# Shaping a helical minibinder to an acetyltransferase surface

A protein surface built from loops poses a mixed chemical problem. Nonpolar side chains lie beside charged groups and exposed backbone, and a binder that covers them takes away the water that satisfied their polar atoms. Here the target is UDP-N-acetylbacillosamine N-acetyltransferase from a Synergistaceae bacterium, possibly one domain of it, and the binder is a 68-residue protein that meets it with two helices.

Target sequence: MPKRPLYIIGAGSQSKVLLSMIQECGKECAGIFDDDEKLFGSTLWGVPVRGRISDMPDKEETEAFIAIGDNNTREEVSGRFRNVSWSLLVHPEACIHSSVEMGEGSAIFPGTIIHAESVIGRHVIINSAAVLGYGTRIGDFSHIGMRCSIADKVIIDKNVLLGMGSVIIPKVHILNDVTIGAGSTIIKNLGPGGVYVGNPARRVLRPIIDTEEP

Starting binder: DELEEIAENFYEELNRLIEAFAEQIEKFDEEEDEDGMEKAYADFQESLQRMFDRYMEQQAAERAARRQ

The two are predicted to dock like this:
């Protein structure tokens, strides 16, 4: 069968994890594109850094994955291409119910569990050992941190960062562009926008208003 | 199917654990009991870790059986 070359965009810390995942999925990475000129001609675990991100061919025959953890950067890079086939990477040790729909460009890390009827958007990162309950929805470009626990029918909109170890009770809706600090407990709808932390999570205000606890 | 049953049992336990935890957090928040909230979170994480470890063991055993 013809093999589309599979590329990674980004040569940072996420790239080694993604190279390992690609290999565990039985695929090979043909190259890495990154704008850091100091990396040109180097290799990452034997995979060459081929040039700038703009050097990657923008065509249907090109399969690629954006190995960048920052949601805004990942979205910006995705918008630079019109024709690329974005890969969906699912670790073999993830447990995902067969009814789950997942968008292109997304990555599901080891140990993650996704229950029936859930829908994962495009360019979503679901990090290691996260648990998503029945009928959850994760919007495009969101990042679910390690060991997050997301109960049934939670809706997370676009460009949300859920910090590692956070917990969301059933049916909560987190609107666009929310950032949630590590170890937070979400018991109410949040957003749009804002940074929330704590147990229960509260919106972070400018530091002069409330006493912060350690 | 056995994998589906294992997963559904885990999710039922998870939802019960999350709901109980949320009730504790709401109570301690109303009481302004920060120590209580921190302990509840730590206890929840410990319970979740034990549930997750058991689930992963069950999943691995069933997947290995299917390869045979």
């Amino acid at each position: 069968m013809p093999k589309r070359p599979l590329y990674i965009i980004g040569a940072g810390s996420q790239s080694k994890v993604l190279l390992s995942m690609i290999q565990e999925c039985g695929k090979e990475c043909a190259g890495i594109f990154d704008d850091d000129e100091k990396l040109f001609g180097s290799t990452l675990w034997g995979v060459p850094v081929r040039g700038r991100i703009s050097d990657m061919p923008d065509k249907e025959e090109t399969e690629a994955f954006i190995a960048i953890g920052d949601n805004n950067t990942r979205e910006e890079v995705s918008g630079r291409f019109r024709n690329v086939s974005w890969s969906l990477l699912v670790h073999p040790e993830a447990c995902i119910h067969s009814s789950v729909e997942m968008g292109e460009g997304s990555a599901i890390f080891p140990g993650t569990i996704i229950h029936a009827e859930s829908v994962i958007g495009r360019h979503v990162i679901i990090n290691s050992a996260a648990v998503l309950g029945y009928g959850t929805r994760i919007g495009d470009f969101s990042h679910i941190g390690m060991r997050c626990s997301i109960a049934d029918k939670v809706i997370i909109d676009k460009n949300v960062l859920l910090g590692m170890g956070s917990v969301i009770i059933p049916k909560v809706h987190i609107l666009n562009d929310v950032t949630i600090g590590a170890g937070s407990t979400i018991i109410k709808n949040l957003g749009p926008g804002g940074v929330y932390v704590g147990n229960p999570a509260r919106r972070v205000l400018r530091p002069i208003i409330d006493t912060e606890e350690p | 199917d056995e994998l589906e049953e294992i997963a559904e049992n885990f999710y039922e336990e998870l939802n019960r654990l999350i709901e109980a935890f949320a009730e504790q957090i709401e109570k301690f928040d109303e009481e302004e009991d920060e120590d209580g909230m921190e302990k509840a979170y730590a206890d929840f994480q410990e319970s979740l870790q034990r549930m997750f470890d058991r689930y992963m063991e069950q999943q691995a055993a069933e997947r290995a059986a299917r390869r045979q």

All structures and binding effects here are computed rather than measured, and may be mistaken. Each variant is made from the best design so far, called the parent, and is compared with it. Swaps always refer to the binder.

## p.Glu4Arg/p.Glu26Ile/p.Tyr55Arg

On helix 1 of the binder, Glu4 grazes the target's His97 and Glu26 rests against its Ile187. On helix 2, Tyr55 lies on target Ile113. This variant is predicted to bind much more strongly than the starting design, and it becomes the parent.

Arg4 touches target Cys95, and Ile26 gives Ile187 a nonpolar partner. Arg55 keeps the Ile113 contact and adds a hydrogen bond to the backbone of target Gly111. Better chemical matching at positions 26 and 55 may explain the gain, but this comparison cannot apportion the credit.

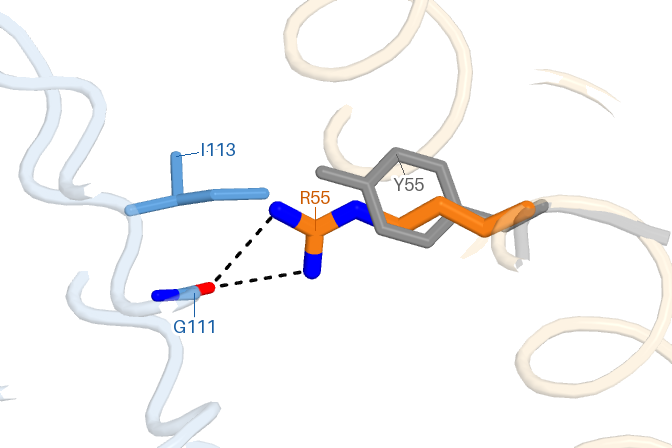
The p.Tyr55Arg swap beside Gly111 and Ile113, with the old binder laid onto the new pose, the old side chain gray, the new one orange and target residues blue. In every panel, a dashed line is a polar contact in that particular model; the text goes by what most predictions agree on, which may be fewer bonds.

## p.Phe21Tyr

Phe21, on helix 1, sits against the target's Thr185. Introduced into this binder, p.Phe21Tyr is a predicted improvement for binding and is carried forward.

Tyr21 retains the packing and hydrogen bonds to Thr185, although binder Ile25 loses touch with target Ile187. Threonine offers both a methyl and a hydroxyl, and tyrosine probably suits it by answering both.

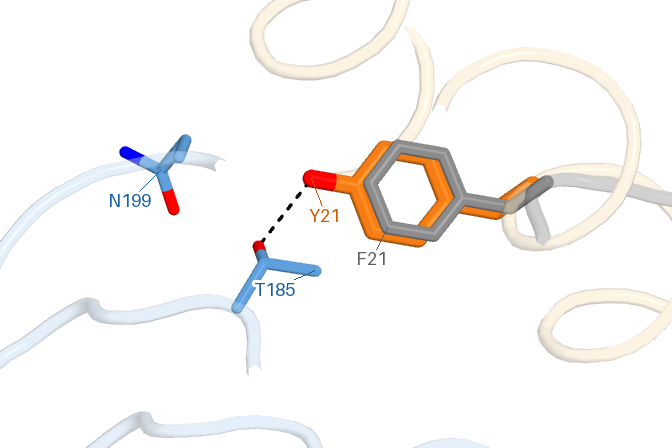
The p.Phe21Tyr swap with target Thr185 and Asn199.

## p.Tyr11Met/p.Asp29His/p.Gln49Leu

Tyr11, on helix 1, covers the target's His115, Val131 and Gly133 and hydrogen bonds to its Asp152. Farther along, Asp29 touches target Pro200 and forms a salt bridge with Arg202. On helix 2, Gln49 hydrogen bonds to target Arg147. The computed effect of these swaps on binding is a severe impairment, so the parent stays.

The variant cannot be placed reliably on the target, leaving no new contacts to read. Giving up three polar interactions at once is a plausible cause.

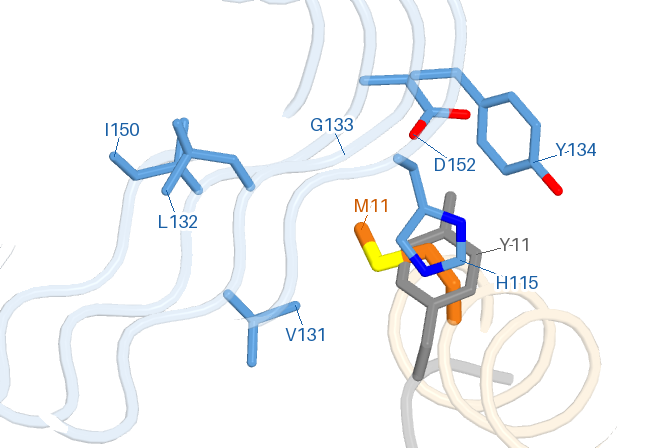
The p.Tyr11Met swap with target His115, Asp152 and neighboring residues.

## p.Arg4Gln/p.Asp29Gln/p.Arg55Ala

Arg4 only brushes the target's Cys95, while Asp29 pairs with its Arg202 and Arg55 engages its Gly111 and Ile113. These swaps are predicted to render the binder far less potent at binding, and they are dropped.

Again no dependable binding arrangement emerges. Glutamine lacks the charge for a salt bridge, and alanine has neither arginine's reach nor its side-chain hydrogen-bond donors. Either loss could matter.

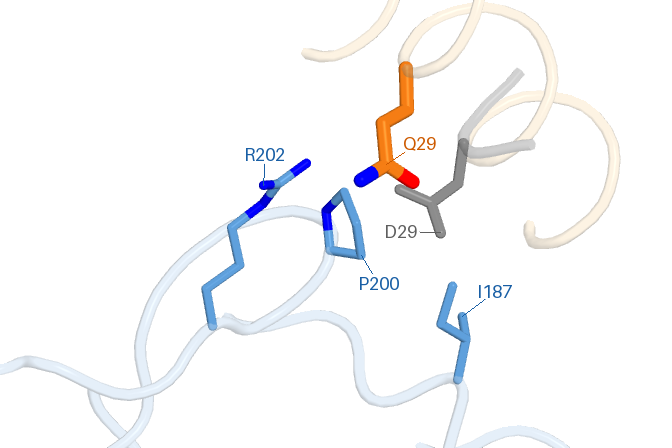
The p.Asp29Gln swap with target Ile187, Pro200 and Arg202.

## p.Tyr11Thr/p.Phe52Leu

Tyr11 spans the target's His115, Val131, Gly133 and Asp152, and Phe52, on helix 2, leans on its Arg147. The modelled interface after these swaps is plausibly less stable, and the parent is kept.

The binder shifts. Thr11 only skims target His115, Tyr134 and Asp152, and Leu52 settles on Val131. Binder Asn15 gains hydrogen bonds to Asp152, but Ala7 and Ala22 lose their packing. Threonine keeps a hydroxyl yet seems too short to replace tyrosine, though the second swap may contribute.

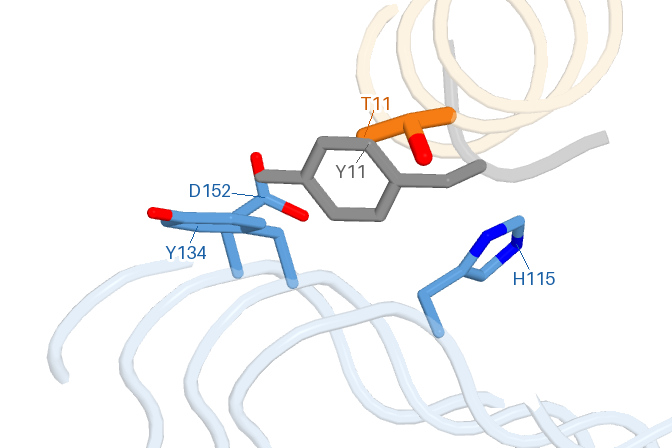
The p.Tyr11Thr swap with target His115, Tyr134 and Asp152, the old binder laid onto the new pose.

## p.Gln24Arg/p.Ala65Arg

Neither Gln24 on helix 1 nor Ala65 on helix 2 has a lasting contact with the target. The double-arginine variant is predicted to show stronger binding than the parent, and takes its place.

The arginines make no lasting contact either, although binder Tyr21 now also touches target Val167. The contacts do not really explain this gain.

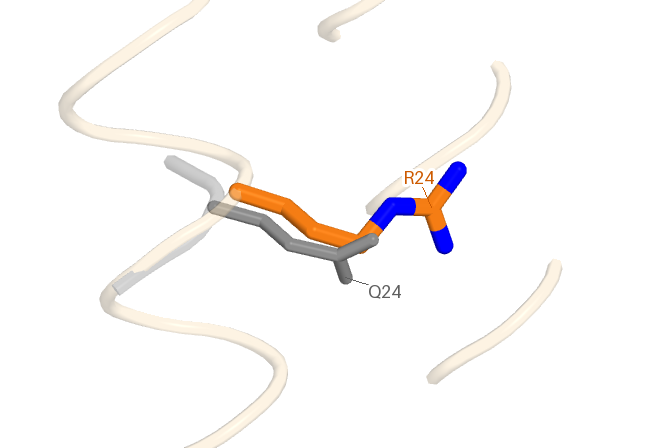
The p.Gln24Arg swap, with no target residue close enough to be drawn.

## p.Arg55Tyr

Arg55 lies along the target's Ile113 and hydrogen bonds to its Gly111 backbone. Introduced alone, this return to the starting residue is a predicted setback for binding and is not kept.

Tyr55 still covers Ile113, but the Gly111 bond disappears. Binder Arg63 gains contact with target Glu93, while Glu8, Phe10 and Tyr21 each lose an interaction. This isolated swap suggests that arginine earns its place by combining a chain that packs with a tip that donates hydrogen bonds.

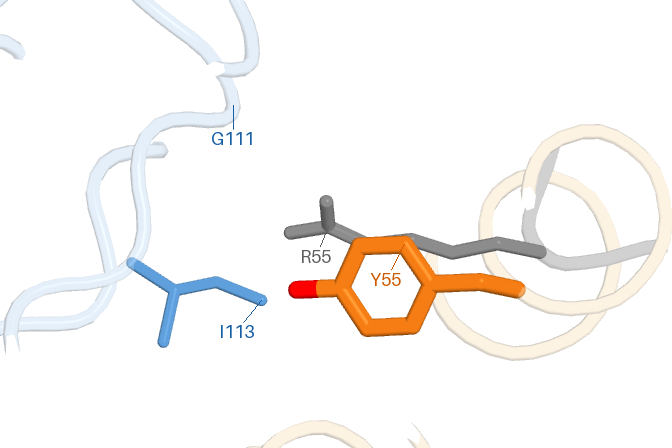
The p.Arg55Tyr swap with target Gly111 and Ile113.

## p.Tyr11Leu/p.Leu14Tyr/p.Phe52Leu

In this parent, Tyr11 contacts the target's His115 and Gly133 and hydrogen bonds to Asp152 and the Tyr134 backbone. Leu14, one turn along, touches target Val131 and Ser149, and Phe52 meets Arg147. The expected effect on binding is a large impairment, and the variant is set aside.

Leu11 retains only His115, and Leu52 makes just glancing contact with Ile113 and Val131. Tyr14 keeps its predecessor's packing and adds hydrogen bonds to the backbone of Val131 and Ile150. Those new bonds apparently cannot make up for what the combination gives away.

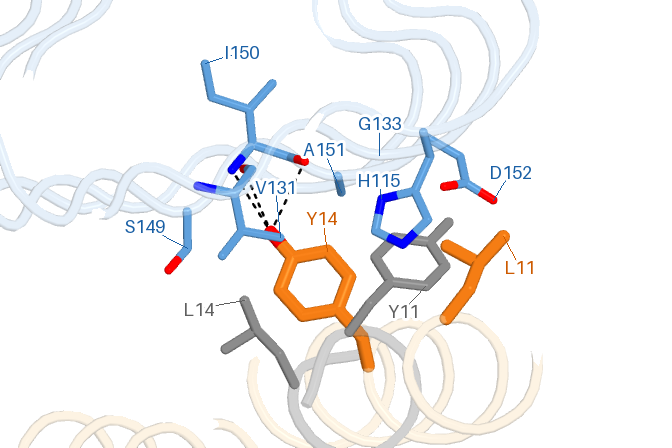
The p.Tyr11Leu/p.Leu14Tyr swaps with target residues including His115, Val131, Ile150 and Asp152.

## p.Tyr41Phe/p.Phe52Leu/p.Arg55Tyr

All three positions lie on helix 2. Tyr41 rests on the target's Asn199 and hydrogen bonds to its Gly183 backbone, Phe52 contacts Arg147, and Arg55 engages Gly111 and Ile113. Together the swaps are expected to make the binder much less potent at binding, so the parent stands.

Phe41 and Tyr55 preserve the packing but lose both bonds to the target backbone, and Leu52 scarcely reaches Arg147. The drop exceeds that of p.Arg55Tyr alone, suggesting an added cost at position 41, position 52 or both.

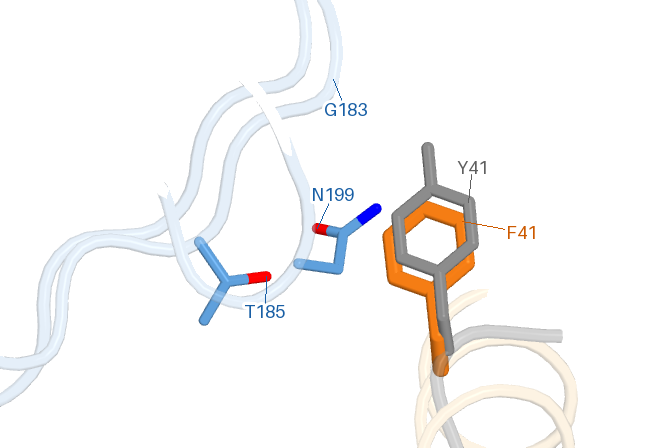
The p.Tyr41Phe swap with target Gly183, Thr185 and Asn199.

## p.Phe10Trp/p.Arg55Val

Phe10, on helix 1, packs against the target's Ile113 and Val131, and Arg55 shares Ile113 while bonding to Gly111. The predicted interface after these swaps is far less stable, and neither is retained.

The binder moves, and Trp10 finds no consistent partner. Val55 touches Ile113 but has no side-chain donor for Gly111. Binder Ile18 gains packing, while Glu8 and Tyr11 each lose a hydrogen bond. The larger ring may fit poorly, but its effect cannot be separated from the loss of arginine.

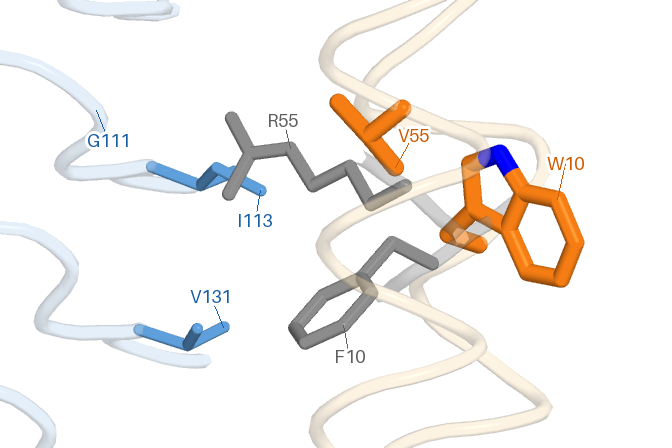
The p.Phe10Trp/p.Arg55Val swaps with target Gly111, Ile113 and Val131.

## p.Ala7Ile/p.Glu8Asn/p.Tyr41Leu

On helix 1, Ala7 sits against the target's Cys95 and Ile113, and Glu8 hydrogen bonds to its His115. Tyr41 engages target Gly183 and Asn199. This variant is expected to bind much more weakly than the parent, and is discarded.

Ile7 keeps the same partners, but the shorter Asn8 loses hold of the target. Leu41 packs against Thr185, Asn199 and Pro200 without bonding to Gly183, and binder Tyr21 loses its hydrogen bond to Thr185. Nonpolar contact seems a poor exchange for these polar links.

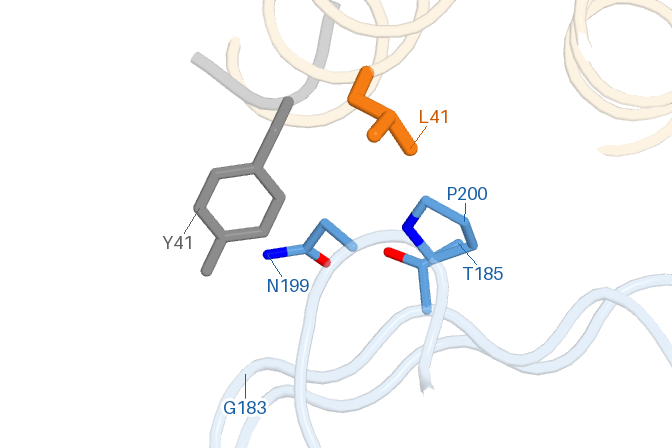
The p.Tyr41Leu swap with target Gly183, Thr185, Asn199 and Pro200.

## p.Ile26Glu/p.Gln49Ser/p.Arg55Tyr

Ile26 rests on the target's Ile187, Gln49 hydrogen bonds to its Arg147, and Arg55 engages its Gly111 and Ile113. Introduced together, these swaps are a large predicted setback for binding, and the parent remains.

Glu26 and Ser49 have no persistent target partners, and Tyr55 keeps only Ile113. Since p.Arg55Tyr alone costs less, the lost nonpolar contact at position 26 or the shortened reach at position 49 probably adds to the damage.

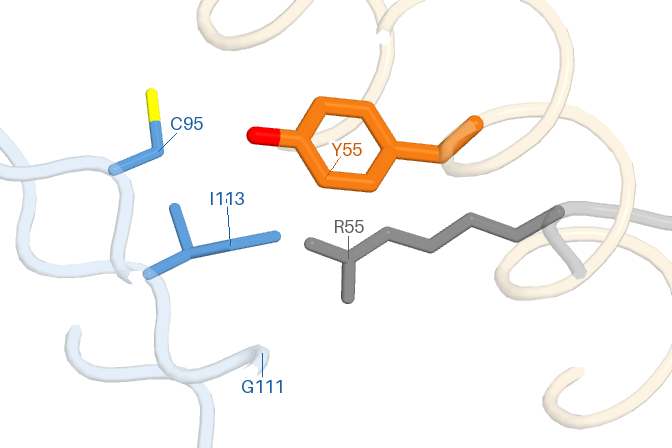
The p.Arg55Tyr swap with target Cys95, Gly111 and Ile113.

## p.Asn15Met/p.Ala22Gly/p.Leu48Asp

On helix 1, Asn15 grazes the target's Asp152 and Ala22 touches its Ile169. Leu48, on helix 2, has no regular target contact. The computed effect on binding is an improvement, and this variant becomes the parent.

Met15 packs against target Ala151, and Asp48 forms a salt bridge with Arg147. Gly22 hardly meets Ile169, but binder Ile18 now reaches both it and Ser149, while Phe10 and Leu14 each give up a contact. The charge pair and the methionine packing are both reasonable explanations, and neither is tested alone.

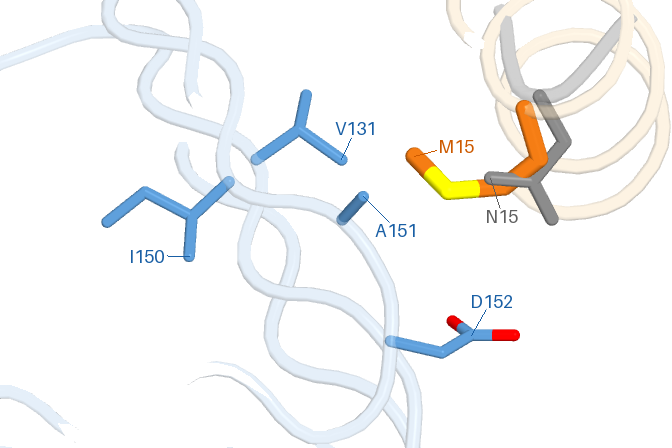
The p.Asn15Met swap with target Val131, Ile150, Ala151 and Asp152.

## p.Met37Leu/p.Phe52Met

On helix 2, Met37 contacts the target's Pro200, and Phe52 now touches its Ala129 as well as Arg147. These swaps are predicted to leave the binder about as potent at binding as before, so the parent is retained.

Leu37 keeps Pro200 and Met52 keeps Arg147. Binder Ile25 gains target Thr185, while Tyr41 loses its bond to Gly183. Similar nonpolar side chains seem acceptable here, and that bond appears dispensable in this setting.

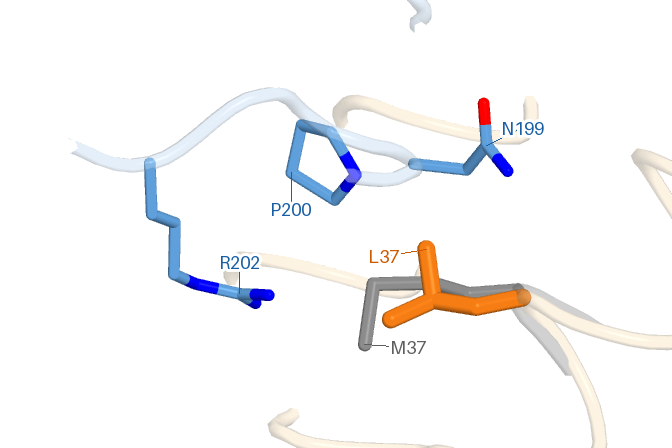
The p.Met37Leu swap with target Asn199, Pro200 and Arg202.

## p.Glu8Phe/p.Phe52Trp

Glu8 hydrogen bonds to the target's His115, and Phe52 lies against its Ala129 and Arg147. The modelled interface after these swaps is plausibly as stable as before, and the parent is unchanged.

Phe8 spreads over target Cys95, Ile113 and His115, perhaps repaying the lost hydrogen bond with packing. Trp52 keeps both partners, suggesting room for a larger ring. Binder Phe10 regains target Val131, while Arg63 loses its packing on Glu93.

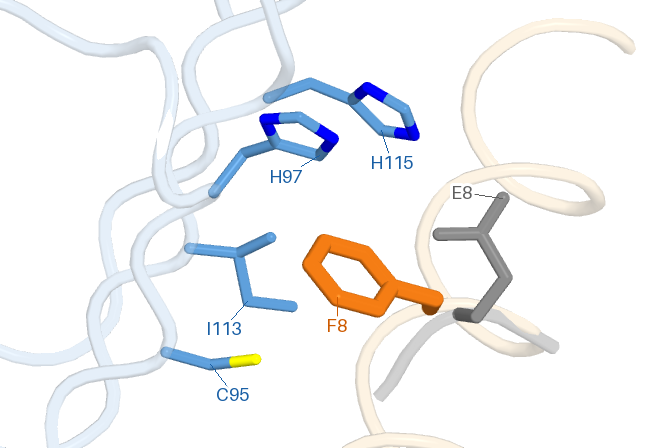
The p.Glu8Phe swap with target Cys95, His97, Ile113 and His115.

## The resulting design

The best design overall is the p.Asn15Met/p.Ala22Gly/p.Leu48Asp variant, which also inherits Arg4, Tyr21, Arg24, Ile26, Arg55 and Arg65. It is predicted to bind far better than the starting design, and its interface is modelled with confidence.

Final binder: DELREIAENFYEELMRLIEAYGERIIKFDEEEDEDGMEKAYADFQESDQRMFDRRMEQQAAERARRRQ

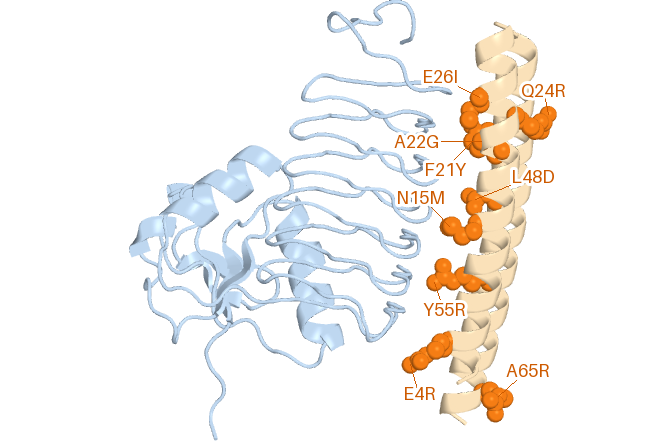
The whole final complex, with the target pale blue, the binder pale orange and side chains that differ from the start as orange spheres.

## What this target wants from a binder

The predictions favor a nonpolar face on helix 1. Binder Ala7, Phe10, Leu14, Met15, Ile18, Ile25 and Ile26 cover the target from Cys95 and Ile113, across Val131, Ala151, Val167 and Ile169, to Ile187 and Pro200. From helix 2, Met37, Phe44 and Phe52 add packing.

They also favor side chains that pack and hydrogen bond at once. Single swaps support tyrosine at binder position 21, facing Thr185, and arginine at 55, facing Ile113 and Gly111. Combined swaps point less directly to tyrosine at 11, reaching Asp152 and the Tyr134 backbone, and at 41, beside Gly183 and Asn199. Opposite charges complete the modelled interface: binder Asp29 and Asp48 pair with target Arg202 and Arg147, and binder Arg63 with target Glu93.

Position 8 appears to accept glutamate or phenylalanine, 37 methionine or leucine, and 52 phenylalanine, methionine or tryptophan. The predictions argue against replacing Arg55. They also discourage replacing Tyr11 or Tyr41, removing the charge at 29, or placing tryptophan at 10 or leucine at 52, though each of these appears only alongside other swaps.